# Designing a minibinder against a Staphylococcus BRO-N domain-containing protein

This site on a Staphylococcus BRO-N domain-containing protein posed a mixed chemical problem: a binder had to cover aromatic and aliphatic side chains while accommodating the acids and arginines around them. The structures and binding outcomes described here were all computed, not measured.

Target sequence: MIKQIFNDKEIRFIEKEDEYWAVAGDVAKVLGYSHTPHMTRLLDESEKAVHNVVTVKGKQNAVIILEIGIYEAIWNSRRDEAQEF

Starting 74-residue binder: QDIRESFMEFIIENFPVETAEKTVEKFIKRKKKYIKKLKKSGGFKRAKKDEKKLKKFAKMLKIFLKKKKKKASQ

Structure prediction before any mutation:
Amino acid sequence: MIKQIFNDKEIRFIEKEDEYWAVAGDVAKVLGYSHTPHMTRLLDESEKAVHNVVTVKGKQNAVIILEIGIYEAIWNSRRDEAQEF
Amino acid sequence: QDIRESFMEFIIENFPVETAEKTVEKFIKRKKKYIKKLKKSGGFKRAKKDEKKLKKFAKMLKIFLKKKKKKASQ
């Protein structure tokens, strides 16, 4: 697990089965989704998975997404439209 | 501030070069197909809007990908 910082927010990256994934919840926070499933339900099933990640609270299941899923999340993001809120 | 553009760059920089190139191509092709379907179903106003969005999105992705590839060729 690799941790990177974007805009003071942590993004976790996971290597799984020779693929590189990001923790969906971390992406959702950056892009302003109020609820992670609102972001991930828009993604193709092949672009998301459940992964057991170790946190300070112990092992937790988290949704992870592929790079293309991140671009889909950015595309579907309402950041520009959120300026209207 | 365009956080989406900054995040695109961040993502491209944090994924392997060869994966990023293939993924950008796949994403653009997918959006082109989506827009084509919108036009066929009569969604011309939305298709026009999303076509402009895709042009900007693709331009930014390609710029960031070129920067990453240049660094990799050194």
């Amino acid at each position: 697990m690799i941790k990177q910082i974007f805009n003071d927010k942590e993004i976790r990256f996971i290597e799984k089965e020779d693929e590189y994934w990001a923790v969906a919840g971390d992406v959702a926070k950056v892009l302003g989704y109020s609820h992670t499933p609102h972001m991930t339900r828009l993604l193709d099933e092949s672009e998301k998975a459940v992964h057991n990640v170790v946190t300070v609270k112990g092992k937790q299941n988290a949704v992870i997404i592929l790079e293309i899923g991140i671009y889909e999340a950015i595309w579907n993001s309402r950041r520009d439209e959120a300026q209207e809120f | 501030q365009d956080i989406r553009e900054s995040f695109m760059e961040f993502i491209i920089e944090n994924f392997p070069v060869e994966t990023a190139e293939k993924t950008v191509e796949k994403f653009i092709k997918r959006k082109k197909k989506y827009i084509k379907k919108l036009k066929k179903s009569g969604g011309f106003k939305r298709a026009k809007k999303d076509e402009k969005k895709l042009k900007k999105f693709a331009k930014m992705l390609k710029i960031f990908l070129k920067k990453k590839k240049k660094k990799a060729s050194q």

Each candidate was made from the template, the best design so far, and its edits were carried forward only if predicted binding improved.

## The hydrophobic face and the Asp80 loop

F15N+T23R was predicted to underperform the template. Binder Asn15 hydrogen-bonded to target Glu67 but lost the ring's contacts with Phe13 and Ile70. Binder Arg23 paired with target Glu19 but left Tyr71. The polar gains apparently did not repay the lost packing.

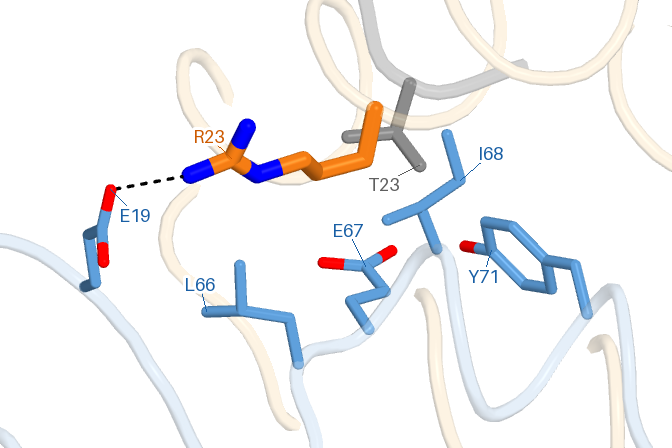
T23R near target Glu19, Glu67 and Tyr71, with the old side chain gray, the new one orange and target residues blue. Only one of the repeated predictions is pictured each time, with dashes for its possible hydrogen bonds; only those that persist from model to model count as bonds in the text.

R4K+F57L brought essentially no change in predicted binding. Binder Lys4 traded arginine's salt bridge to target Asp80 for hydrogen bonds to the backbone of Ile74 and Ser77. Binder Leu57 kept target Trp75 but lost Ile74.

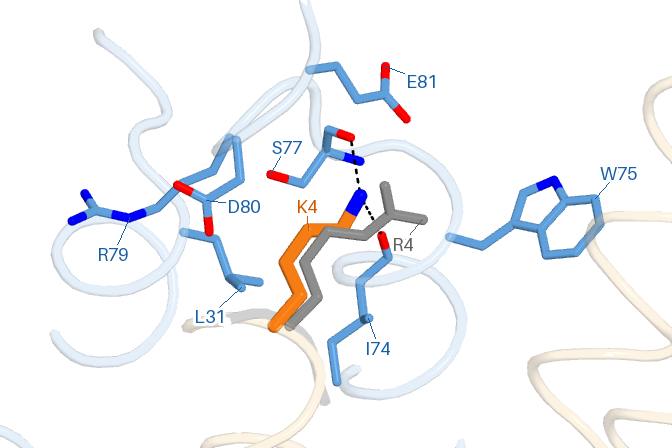
R4K near target Ile74, Ser77 and Asp80.

With F15Y+L61I, modelled affinity held about steady. Binder Tyr15 preserved the ring's packing and added a hydrogen bond to the backbone of target Tyr20, while binder Ile61 lost target Tyr71. These effects may have cancelled, or both been small.

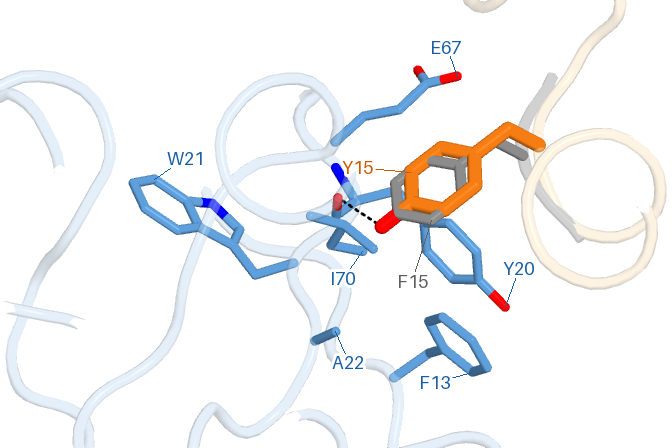
F15Y near target Phe13, Tyr20, Glu67 and Ile70.

D2T+R4K seemed to help predicted binding, and this candidate became the template. Binder Thr2 rested against target Asp80, where aspartate had placed a like charge. Binder Lys4 again bonded to the target backbone, and the binder's own backbone at positions 3 and 4 bonded to target Asp80. Relief of repulsion plausibly contributed, though neither edit was tried alone.

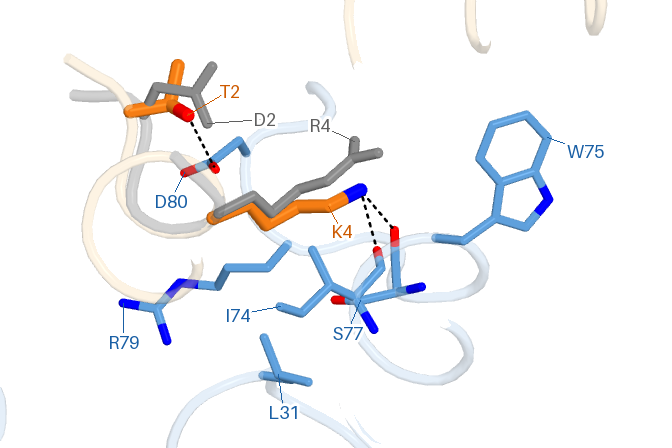
D2T+R4K near target Ile74, Ser77, Arg79 and Asp80.

## Helix 1 and the acidic patch

With S6V+F7R+F10A+I11M, the binder was predicted to fall far short of the template. Binder Phe7 had filled a hydrophobic pocket formed by target Phe6, Ile11, Val27, Val30, Leu31 and Ile74; arginine kept only Val30. Binder Ala10 lost most of phenylalanine's coverage of the target strands. The binder shifted, and although its Met11 reached into the pocket, that probably could not replace two rings.

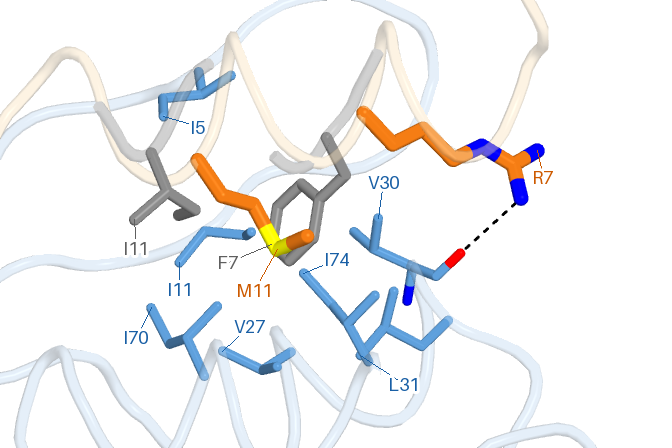
F7R+I11M among target Ile11, Val30, Leu31 and Ile74.

F7L+N14H was predicted to trail the template. Binder Leu7 remained hydrophobic but lost target Ile11 and Val27, suggesting an underfilled pocket. Binder His14 kept target Phe13 and added Gln4.

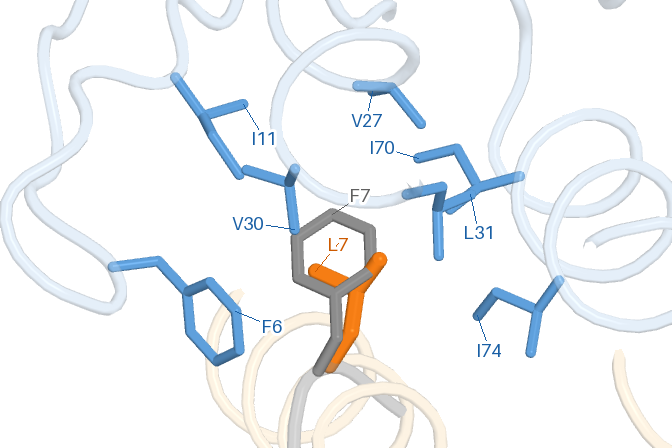
F7L among target Phe6, Ile11, Val27 and Ile74.

T2S+A20Y+R30M+D50H produced a large decline in predicted binding. Binder Arg30 had formed salt bridges with target Asp44, Glu47 and Glu72, an acidic patch that neutral methionine could not complement. Binder Ser2 only grazed target Asp80. Binder Tyr20 reached target Tyr71, but binder Ile12 and Val24 lost it, while binder His50 stayed against target Trp75.

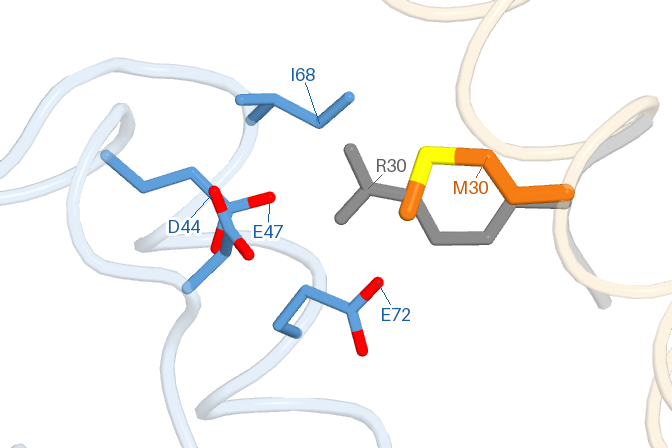
R30M facing target Asp44, Glu47, Ile68 and Glu72.

With K4M+S6T+F10Y+F57I, computed affinity fell. Binder Met4 lost lysine's hydrogen bonds and lay against target Glu81 and Ala82, while binder Ile57 lost target Ile74. Binder Thr6 and Tyr10 retained their packing, the latter adding a bond to the backbone of target Gln4, so the cost more likely lay at positions 4 or 57.

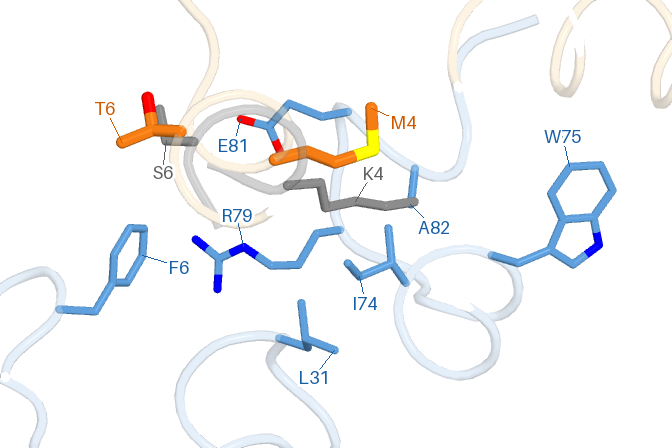
K4M+S6T near target Phe6, Ile74, Glu81 and Ala82.

K26Y+R30N seemed to hurt predicted binding. Binder Asn30 lost the acidic patch, and binder Tyr26 hardly reached target Ile68. Binder Lys33 picked up target Asp44, but binder Lys31 lost target Glu72. The result again suggested that position 30 needed a long, positive side chain.

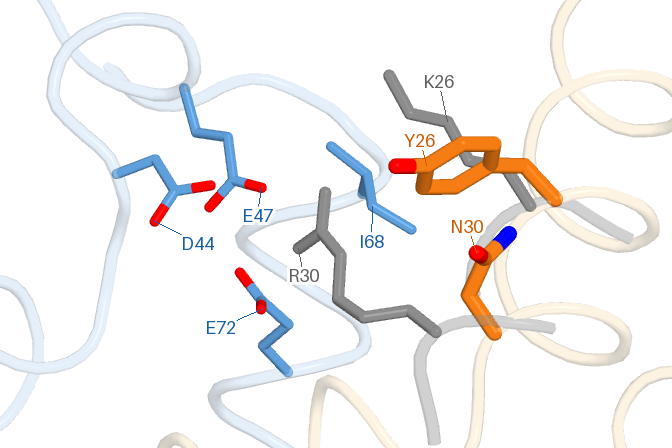
K26Y+R30N facing target Asp44, Glu47, Ile68 and Glu72.

With K4Q+F7Y+N14M+T23M, the modelled binder appeared weaker than the template. Binder Gln4 kept only its packing against target Ile74. Binder Tyr7 lost target Val27, perhaps because a hydroxyl suited the nonpolar pocket poorly. Binder Met14 added target Gln4, and binder Met23 exchanged target Tyr71 for Leu66.

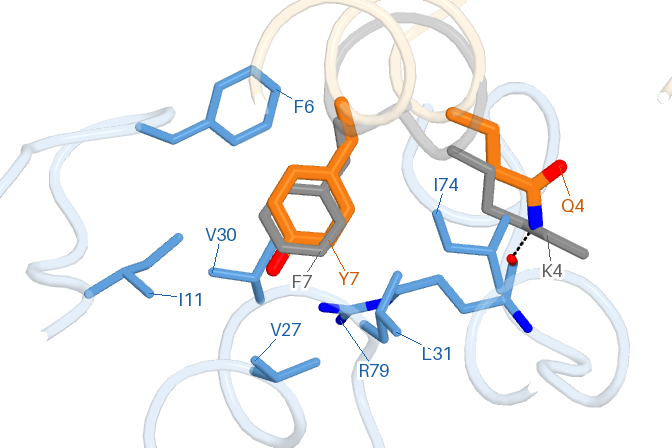
K4Q+F7Y near target Phe6, Val27, Ile74 and Arg79.

## Around target Ile74 and Trp75

M8V+L61Y ranked below the template in predicted binding. Binder Val8 still touched target Ile74, but Tyr61 lacked leucine's contact with target Tyr71, which binder Ile12 also lost. An earlier candidate had lost the position 61 contact without evident cost, so the contacts did not fully explain this result.

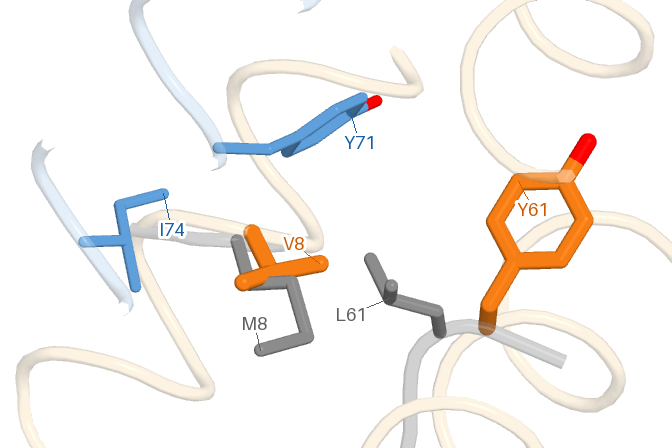
M8V+L61Y near target Tyr71 and Ile74.

T2L+K53E led to a steep decline in predicted binding. Binder Glu53 gained a salt bridge to target Arg78 but lost lysine's hydrogen bond to the Trp75 backbone. Binder Leu2 left target Asp80, and binder Ile3 and Lys4 lost hydrogen bonds too. The new charge pair apparently could not offset this loosening.

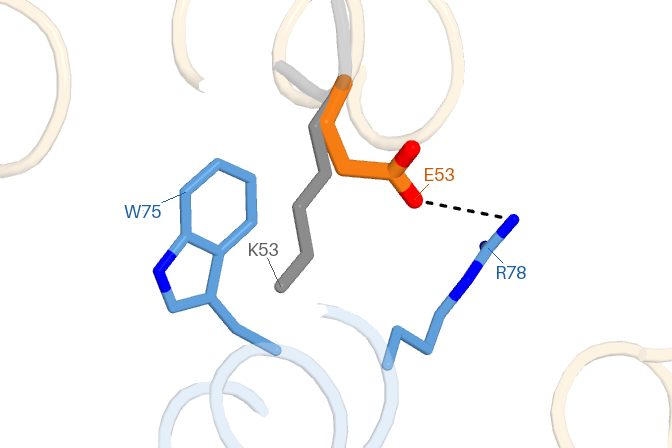
K53E beside target Trp75 and Arg78.

With F7H+A20K, expected affinity dropped. Binder His7 bonded to the backbone of target Val30 but lost target Ile11 and Val27, consistent with the pocket preferring a larger, nonpolar ring. Binder Lys20 found no lasting partner.

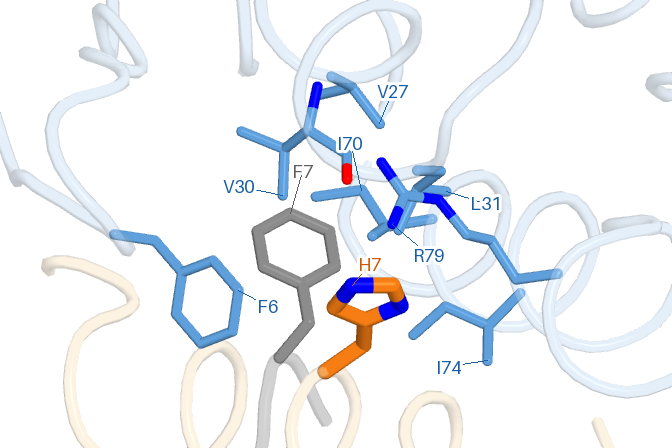
F7H among target Phe6, Val27, Val30 and Ile74.

I3V+K53M looked harmful to predicted binding. Binder Val3 touched target Phe6 instead of Arg79 and Asp80. Binder Met53 still lay against target Trp75, but its side chain could not donate a hydrogen bond to the backbone. Either loss could have mattered.

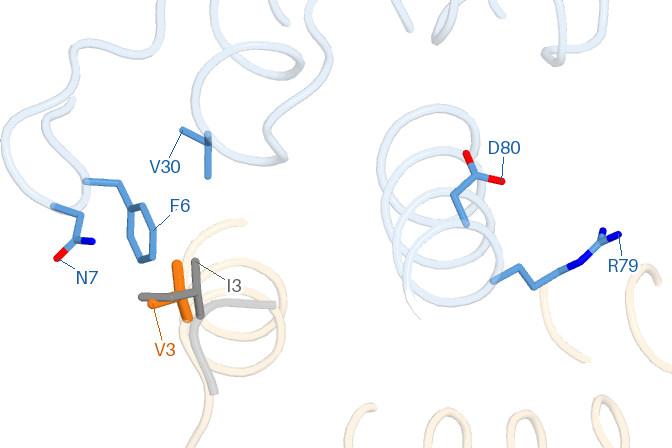
I3V near target Phe6, Arg79 and Asp80.

With S6Y+K31M+K53D+F57L, the binder was predicted to be far weaker than the template. Binder Asp53, like glutamate, exchanged the bond to target Trp75 for a salt bridge with Arg78. Binder Met31 lost the salt bridge to target Glu72, and binder Leu57 lost target Ile74, while binder Tyr6 kept target Phe6. The losses probably accumulated.

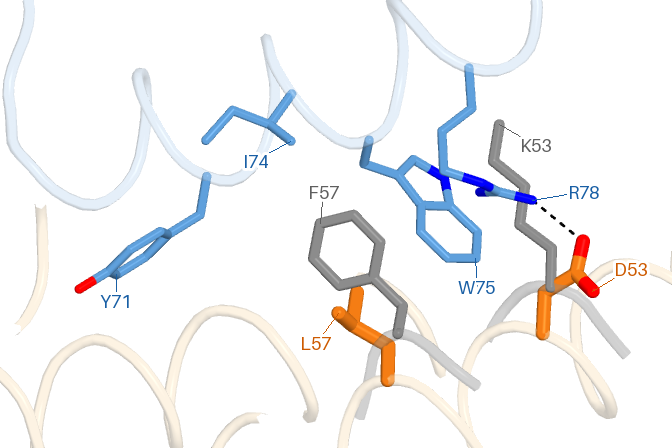
K53D+F57L near target Ile74, Trp75 and Arg78.

## The pocket rim and the target strands

I3Y+A20S+V24I+F57M was predicted to outperform the template and replaced it. Binder Tyr3 kept isoleucine's contacts, added packing against target Phe6 and Val30, and hydrogen-bonded to Arg79 and the Val30 backbone. A ring with a polar tip plausibly suited this mixed rim. Binder Ser20 bonded to target Glu67, binder Ile24 kept target Tyr71, and binder Met57 exchanged target Trp75 for Tyr71. No single edit could be given the credit.

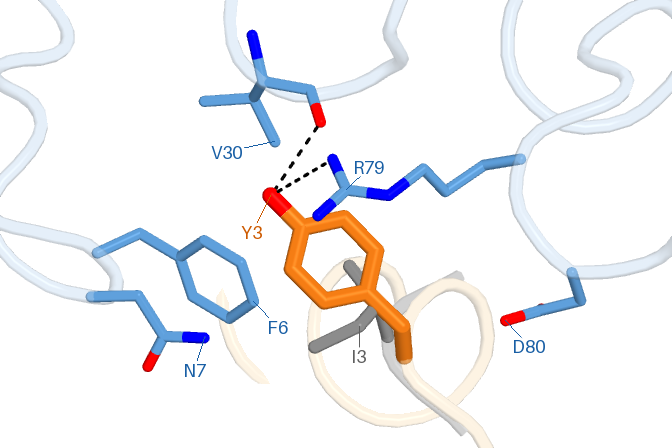
I3Y near target Phe6, Val30, Arg79 and Asp80.

F10K+I11R+I24V+K31Y caused a large decline in computed binding. Binder Lys10 kept only target Phe6 from the ring's broad footprint. Binder Arg11 lost target Tyr71, which binder Val24 scarcely reached, and binder Tyr31 gave up the salt bridge to target Glu72. Placing two charges against a hydrophobic surface was probably costly.

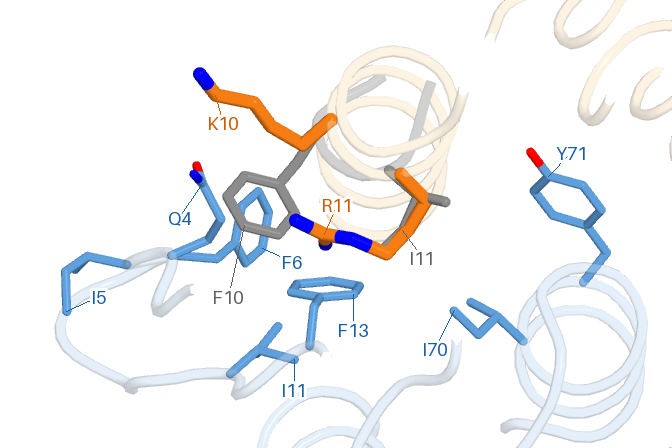
F10K+I11R facing target Phe6, Phe13, Ile70 and Tyr71.

With S6D+M8N+F15Y+P16L, predicted affinity fell. Binder Leu16 lost proline's contacts with target Ile2, Phe13 and Tyr20, and binder Asn8 only brushed target Ile74. Binder Asp6 kept target Phe6, while the previously tolerated Tyr15 lost target Trp21. Reduced nonpolar packing was a likely cause.

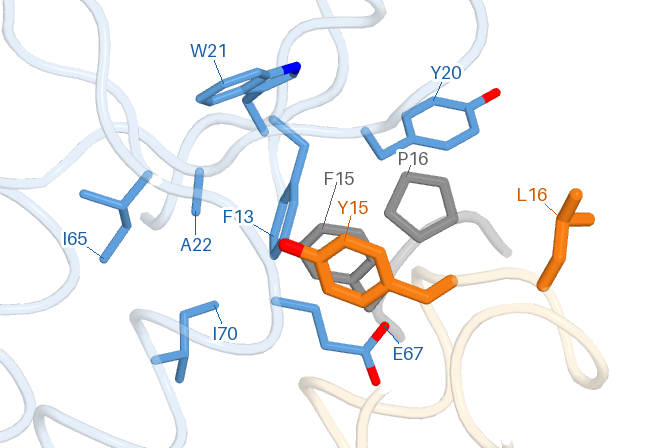
F15Y+P16L near target Phe13, Tyr20, Trp21 and Glu67.

## The whole interface

The best design carried D2T+I3Y+R4K+A20S+V24I+F57M. It was predicted to bind far better than the starting design, with a confidently modelled interface.

Final sequence: QTYKESFMEFIIENFPVETSEKTIEKFIKRKKKYIKKLKKSGGFKRAKKDEKKLKKMAKMLKIFLKKKKKKASQ

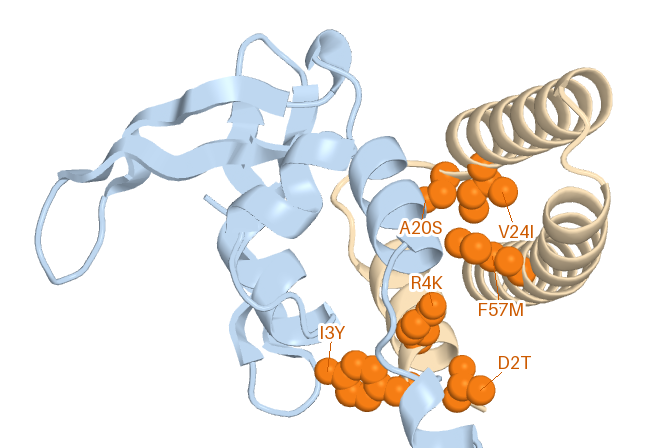
The final complex, with the target pale blue, the binder pale orange and side chains that differ from the start as orange spheres.

Because every candidate combined edits, preferences at single positions remained inferences. The predictions favored a nonpolar binder core, with Phe7 filling the pocket, Phe10, Phe15 and Pro16 covering the target strands, and Met8, Ile11, Ile24 and Met57 meeting the target helix that carries Ile70, Tyr71 and Ile74.

Around that core, they favored neutral Thr2 beside target Asp80, an aromatic hydrogen-bond donor at binder position 3, and a small polar Ser20 beside target Glu67. Binder Lys4 and Lys53 supplied hydrogen bonds to the target backbone, while binder Arg30 and Lys31 complemented the acidic patch.

The predictions disfavored candidates that put smaller or more polar residues at binder position 7, charges at 10 and 11, neutral residues at 30, or acids at 53. A new salt bridge or hydrogen bond seldom appeared to repay the loss of established packing or backbone bonds.